Scientist: How does a small helical binder cover the greasy side chains of a beta sheet while also accommodating the charged groups around them? That is the problem at this site on the head completion nuclease.

The target sequence is: MKWCDVTPSVTEWGSEEIIIPYISPVDGRRHRYFPDFYVKVKGKKYLVEVKPFKQTLEPKTQKRHTKRYINEVVTYAVNQAKWKAATEFCKDNSWEFMLITEKELKI

The starting minibinder, 87 residues long, is: SGRRLARAILKRLKKLAKKVKDKKLKRLINTVIKLYESGFKAFSKREIRKIMGGLIIAVIESRGSPLFLFLSKVLMHIISWWKRKFQ

Predicted structure:
Amino acid sequence: MKWCDVTPSVTEWGSEEIIIPYISPVDGRRHRYFPDFYVKVKGKKYLVEVKPFKQTLEPKTQKRHTKRYINEVVTYAVNQAKWKAATEFCKDNSWEFMLITEKELKI
Amino acid sequence: SGRRLARAILKRLKKLAKKVKDKKLKRLINTVIKLYESGFKAFSKREIRKIMGGLIIAVIESRGSPLFLFLSKVLMHIISWWKRKFQ
Repeated sequence: MKWCDVTPSVTEWGSEEIIIPYISPVDGRRHRYFPDFYVKVKGKKYLVEVKPFKQTLEPKTQKRHTKRYINEVVTYAVNQAKWKAATEFCKDNSWEFMLITEKELKI
Repeated sequence: SGRRLARAILKRLKKLAKKVKDKKLKRLINTVIKLYESGFKAFSKREIRKIMGGLIIAVIESRGSPLFLFLSKVLMHIISWWKRKFQ
């Protein structure tokens, strides 16, 4: 468990301290997702994932199914499962899940 | 190139530091400026982690303002550097 630095405006934060169970689309089994950050701001709790914008996009369909393309599709599917589970967890607990990128998310 | 992005971020940080009235946010921005000017060498691993934590809070608090996207870009840039350096 990593040490958290706590101040009045940042009451709690740490990397990889919260564990979210999800069902992996790869094997249909329960896996564990560790969001990048857990942060408490003015009494509200956030789970935060930071991801390059390109990695939030569904891979474009390609005619040839190279190993690289297959890995991109699998990674996308796993990320979607993780982030859906984190969103549901946050809703159930009155937390907020945030996906932060360097560009504005369209959806 | 990565150097051009860092220079663009640094230039905009300096402009922002002059406009910001909030003492805590201004202090954070000035600290981030020092981080960039040093090429990420002026601060320990623990200190950079504190900077990232402060930036996460600033991003959350800036939602709905023009600062949100810029602070998110700065945060993403620093976290990307962190992951390459320490993971």

Colleague: All the structures and binding changes here are computed predictions, not measurements. Each round is compared with the baseline, the best design up to that point.

Scientist: What does R63M+M76F do?

Colleague: It is predicted to destabilize the complex. In a binder loop, Arg63 hydrogen-bonds to target Tyr46 and forms a salt bridge with Glu96. Methionine can do neither, retaining only the contact with target Met98. On binder helix 4, Phe76 keeps methionine's partners, so the lost polar bonds are the likelier cause.

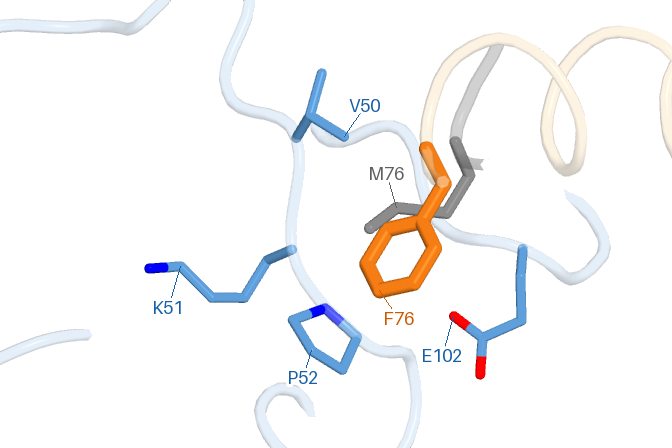
M76F, with the old side chain gray, the new one orange, and target Val50, Lys51, Pro52 and Glu102 blue. Dashes in these pictures mark polar contacts in a single prediction; the discussion ignores those that don't recur across predictions.

Scientist: And M76D+K83H, both on helix 4?

Colleague: That pair is predicted to be severely damaging, and the binder cannot be placed reliably. Its Met76 lies against target Val50, Lys51, Pro52 and Glu102, whereas its Lys83 only grazes the surface. Putting aspartate among nonpolar groups and beside a glutamate is plausibly the larger problem.

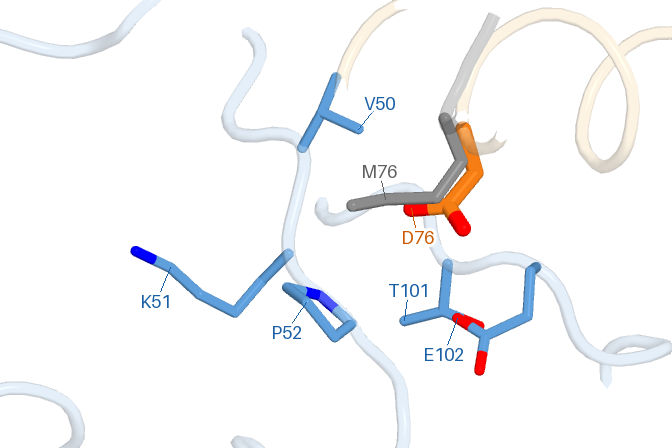
M76D with target Val50, Lys51, Pro52, Thr101 and Glu102.

Scientist: How about E61W+K73I?

Colleague: Strong destabilization is predicted, again with no dependable bound arrangement. In the baseline, binder Glu61 on helix 3 touches target Val41, and Lys73 on helix 4 touches target Glu102. Tryptophan may be too bulky, but the two effects cannot be separated.

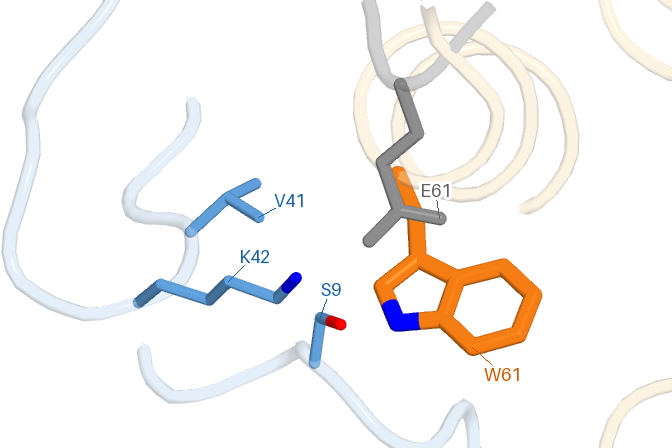
E61W with target Ser9, Val41 and Lys42.

Scientist: What comes of K50Y+I57M, on helix 3?

Colleague: It is predicted to be damaging. Binder Tyr50 gains a contact with target Trp3, but Met57 reaches only target Val41, where isoleucine also covers Val10. Leaving that valine uncovered may outweigh the new contact.

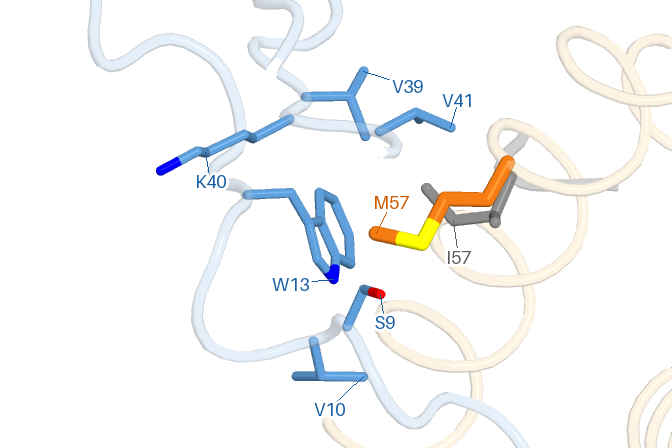
I57M amid target residues including Val10, Val39 and Val41.

Scientist: And R46K+F68V?

Colleague: This is predicted to be tolerated, without improving on the baseline. Binder position 46, on helix 3, has no persistent partner either way, and Phe68 on helix 4 only brushes target Met98, so valine has little to lose.

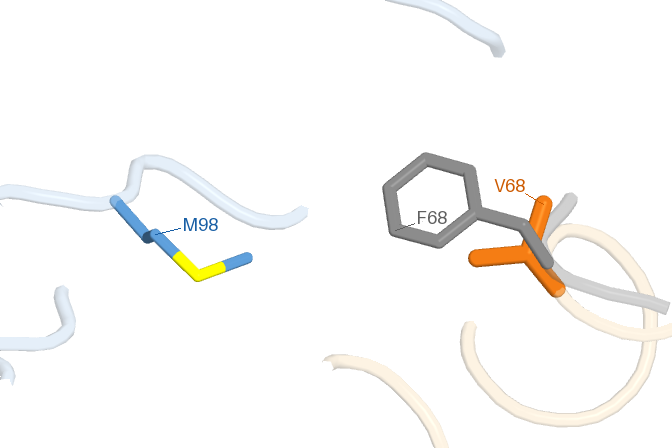
F68V with target Met98.

Scientist: How does I56F+M76V fare?

Colleague: The prediction is a less stable complex. Binder Ile56, on helix 3, rests against target Phe37 and Val39; phenylalanine trades Phe37 for Val48. Binder Val76 keeps target Val50 but exchanges Lys51, Pro52 and Glu102 for Ile100 and Thr101. Packing is also lost elsewhere, and either substitution could be responsible.

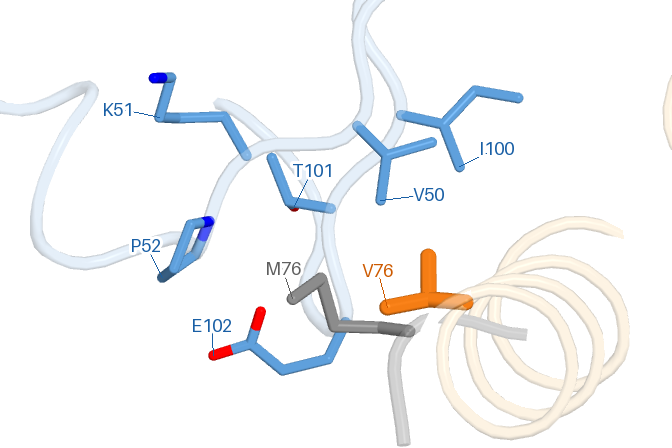
M76V amid target residues including Val50, Ile100 and Thr101.

Scientist: What about R46I+S72Y?

Colleague: It is predicted to destabilize the complex greatly. Binder position 46 stays uninvolved, while Tyr72 on helix 4 spreads over target Val50, Ile100, Thr101 and Glu102 and hydrogen-bonds to the Lys51 backbone. But the binder shifts, losing its Ile60 contact with target Tyr46 and its Arg63 salt bridge. Replacing a small serine with a ring seems to cost more elsewhere than it gains locally.

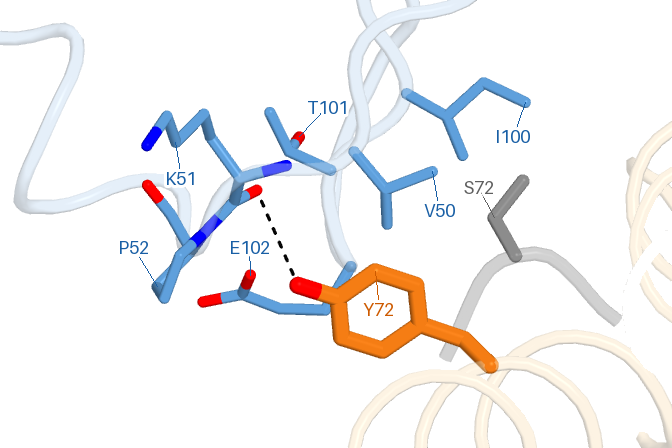
S72Y amid target residues including Val50, Lys51 and Ile100.

Scientist: And I57F+I60W?

Colleague: Heavy damage is predicted, with no trustworthy placement. These helix 3 isoleucines cover target Val10, Val41, Tyr46 and Met98. Two larger aromatics together probably keep the helix from settling against the sheet.

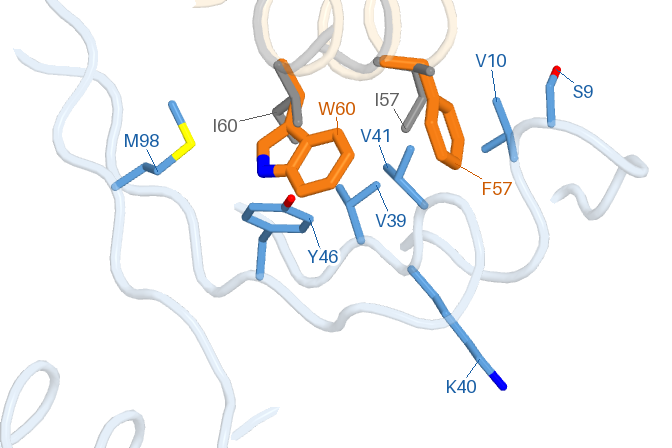
I57F+I60W laid onto the baseline pose, with target residues including Val10, Val41, Tyr46 and Met98.

Scientist: What happens with I57V+R63K?

Colleague: It is predicted to be damaging. The binder's shorter Val57 loses target Val10. Its Lys63 preserves the salt bridge to target Glu96 but gives up Tyr46 and Met98, suggesting that arginine's broad guanidinium group supplies more than charge.

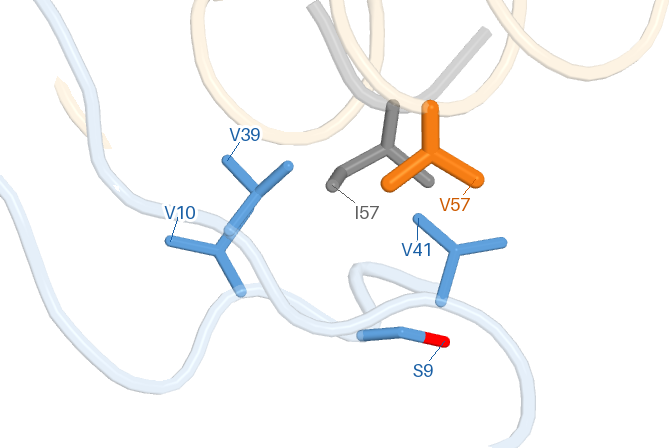
I57V with target Ser9, Val10, Val39 and Val41.

Scientist: And K24H+R63K?

Colleague: This too is predicted to destabilize the complex. His24, on binder helix 2, meets target Trp3 and Asp5, and the binder shifts to put more residues against Trp3. Yet its Lys63 again keeps only the salt bridge. Each replacement of Arg63 accompanies a setback, although none is tested alone.

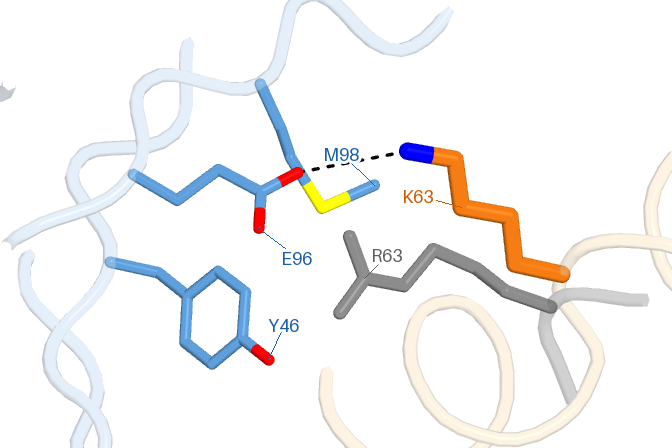
R63K with target Tyr46, Glu96 and Met98.

Scientist: What does R46K+K50R change?

Colleague: It is predicted to be neutral, so the starting design remains the baseline. Both helix 3 substitutions conserve charge. Binder Lys46 finds no lasting partner, and Arg50 touches target Thr7 with no evident benefit.

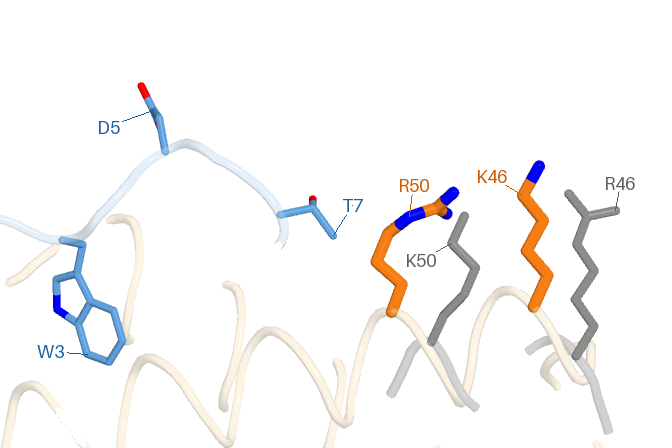
R46K+K50R with target Trp3, Asp5 and Thr7.

Scientist: What is the effect of I60M+E61P?

Colleague: A much less stable complex is predicted. Binder Met60 keeps isoleucine's partners, target Tyr46 and Met98, but Pro61 loses glutamate's contact with target Val41. Nearby, binder Arg63 loses both its salt bridge and its packing against target Met98. Proline lacks the backbone hydrogen-bond donor a helix relies on, so it may distort the end of helix 3 and the loop that follows.

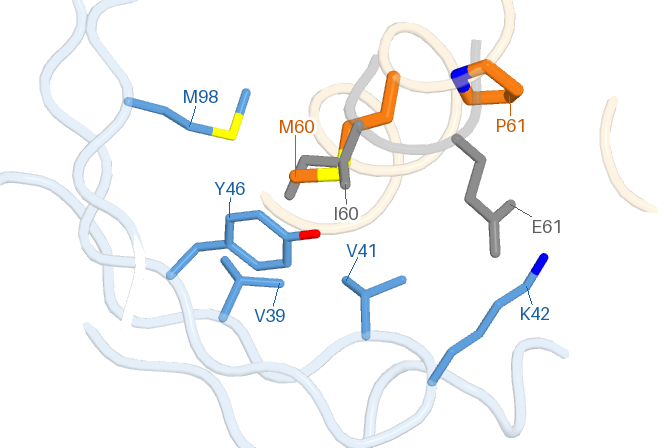
I60M+E61P with target Val39, Val41, Lys42, Tyr46 and Met98.

Scientist: How about G53I+K73L?

Colleague: That is predicted to be advantageous, and both substitutions enter the baseline. On binder helix 3, Gly53 hardly reaches the target, whereas isoleucine meets target Thr11 and Phe37. Binder Leu73 keeps target Glu102 and adds Leu105 and Ile107. The binder also shifts, bringing its Ala8 against target Ile107. Wider nonpolar coverage probably explains the gain, though neither substitution can take sole credit.

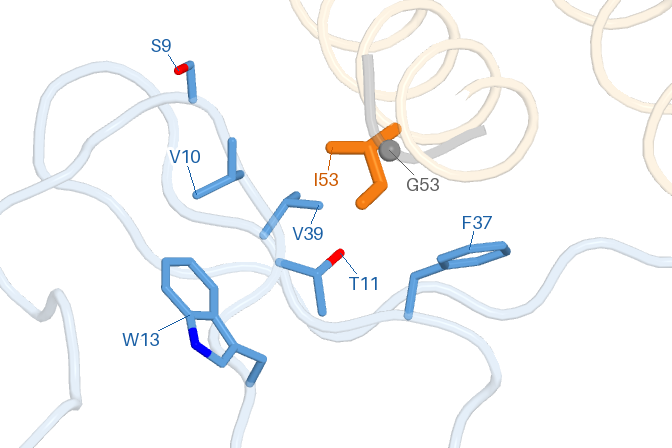
G53I amid target residues including Thr11, Trp13 and Phe37.

Scientist: And A8L+M76Y?

Colleague: This pair is predicted to be severely damaging. On binder helix 1, Leu8 loses the contact that alanine makes with target Ile107. Binder Tyr76 keeps target Val50, Lys51 and Pro52 and adds Thr101 and Glu102, but the binder moves, taking its Leu73 off target Ile107 and its Glu61 off target Val41. Either larger side chain could be forcing that movement.

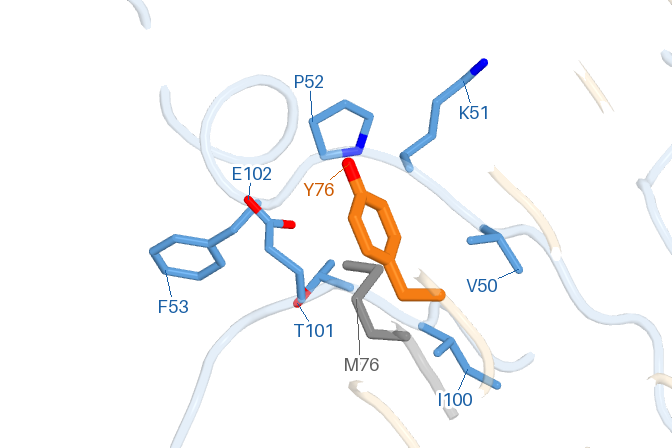
M76Y amid target residues including Val50, Lys51, Pro52, Thr101 and Glu102.

Scientist: What does M76V+I79H do?

Colleague: It is predicted to stabilize the complex, and both substitutions are carried forward. On binder helix 4, His79 retains isoleucine's packing against target Phe37 and Val50 while adding a hydrogen bond to Asp36. A ring with polar nitrogens plausibly suits this border between greasy and charged surface. Binder Val76 keeps target Lys51 and Pro52 and trades Val50 for Thr101, and binder Arg49 gains a salt bridge to target Glu12. Since M76V also appears in the damaging pair with I56F, its companions and surroundings evidently matter, and valine cannot be called beneficial by itself.

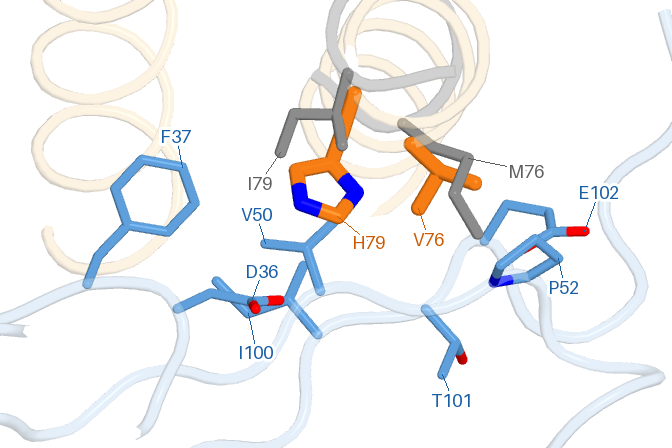
M76V+I79H amid target residues including Asp36, Phe37, Val50, Pro52 and Thr101.

Scientist: How does R3K+K50E fare?

Colleague: It is predicted to be tolerated, and the baseline stands. Binder position 3, on helix 1, has no regular partner with either side chain. Binder Glu50 gives up lysine's contact with target Trp3, and the salt bridge between binder Arg49 and target Glu12 disappears too. Those contacts appear to contribute little.

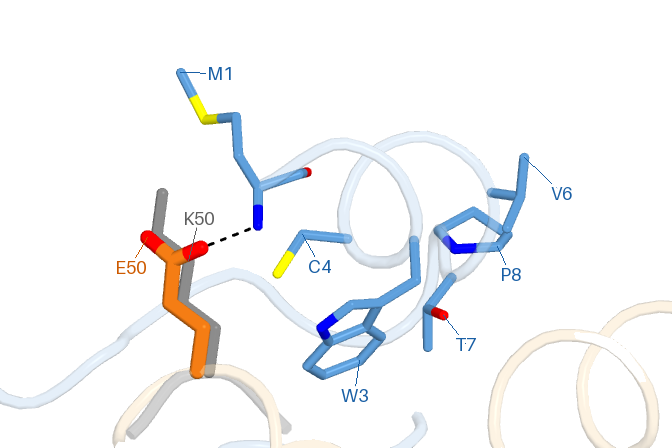
K50E amid target residues including Trp3, Val6 and Thr7.

Scientist: What about L28F+I51W?

Colleague: Essentially no change in stability is predicted. Neither original side chain engages the target consistently. Phe28, on binder helix 2, just skims target Val6, and Trp51 on helix 3 finds no lasting partner. The added bulk is probably harmless because it lies outside the closely packed interface.

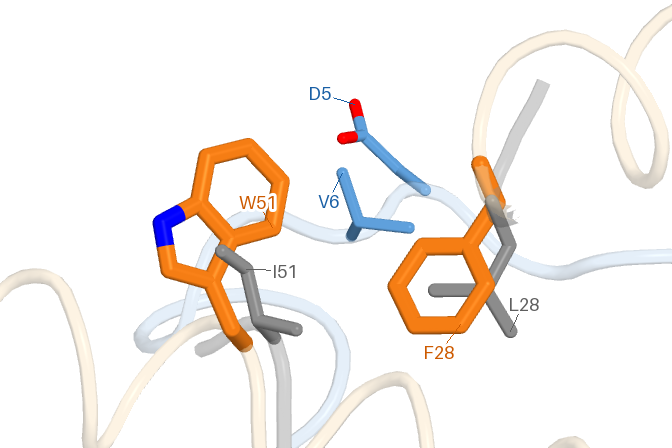
L28F+I51W with target Asp5 and Val6.

Scientist: And T31S+I57Y?

Colleague: The pair is predicted to be tolerated but is not adopted. Binder position 31, on helix 2, stays out of the interface. Binder Tyr57 rests on target Val41, which is also isoleucine's only firm partner in this baseline. So a ring can fit at 57, which hints that Trp60 is the greater burden in I57F+I60W, although that round has a different baseline.

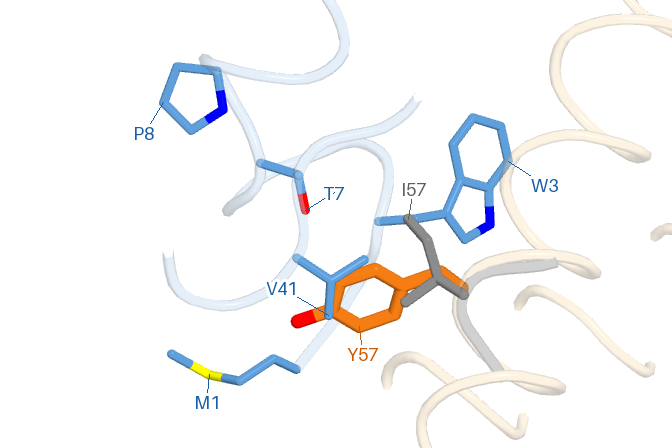
I57Y amid target residues including Trp3, Pro8 and Val41.

Scientist: What comes of G54N+V59I, on helix 3?

Colleague: Predicted stability stays about level, leaving the baseline as it is. Binder Asn54, like glycine, makes no persistent contact, and Ile59 lies against target Ile100 just as valine does. The extra carbon finds no new partner.

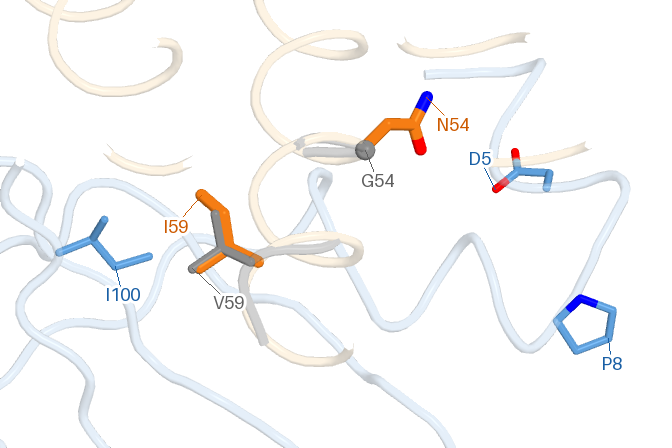
G54N+V59I with target Asp5, Pro8 and Ile100.

Scientist: Which design comes out best overall?

Colleague: The one carrying G53I+K73L+M76V+I79H. It is predicted to form a far more stable complex than the starting design, and its interface is modelled with confidence.

Its sequence is: SGRRLARAILKRLKKLAKKVKDKKLKRLINTVIKLYESGFKAFSKREIRKIMIGLIIAVIESRGSPLFLFLSLVLVHIHSWWKRKFQ

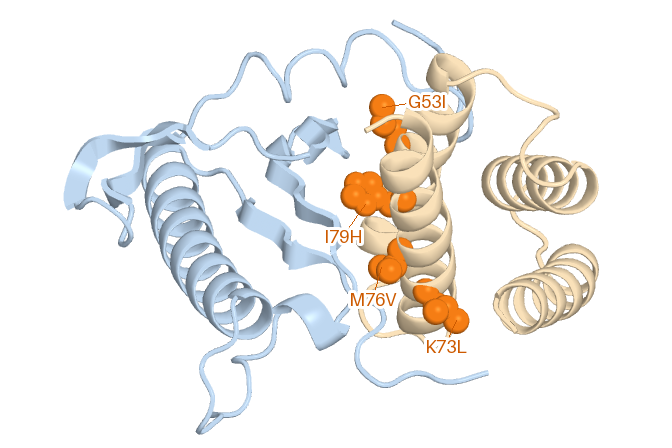
The whole final complex, with the target pale blue, the binder pale orange and the side chains of G53I+K73L+M76V+I79H as orange spheres.

Scientist: What does this target want from a binder, then?

Colleague: The predictions favor a continuous face of medium-sized nonpolar side chains. On binder helix 3, Ile53, Ile56, Val59 and Ile60 cover the target sheet across Phe37, Val39, Tyr46, Val48, Met98 and Ile100, while binder position 57 accepts isoleucine or tyrosine against target Val41. On helix 4, Leu75 and Val76 extend that face, and Leu73 reaches target Leu105 and Ile107. At the edges, the favored side chains both pack and make polar bonds: binder Arg63 with target Tyr46 and Glu96, and binder His79 with target Asp36.

The predictions argue against replacing Arg63, against aspartate at binder position 76, against proline or tryptophan at 61, and against large aromatics at 56, 60, 72 or 76. Peripheral binder positions such as 3, 28, 31, 51 and 54 look more forgiving. Because the substitutions all come in pairs, each single-position preference remains an inference. Overall, the favored designs widen their coverage while keeping the existing packing and the Arg63 bonds in place.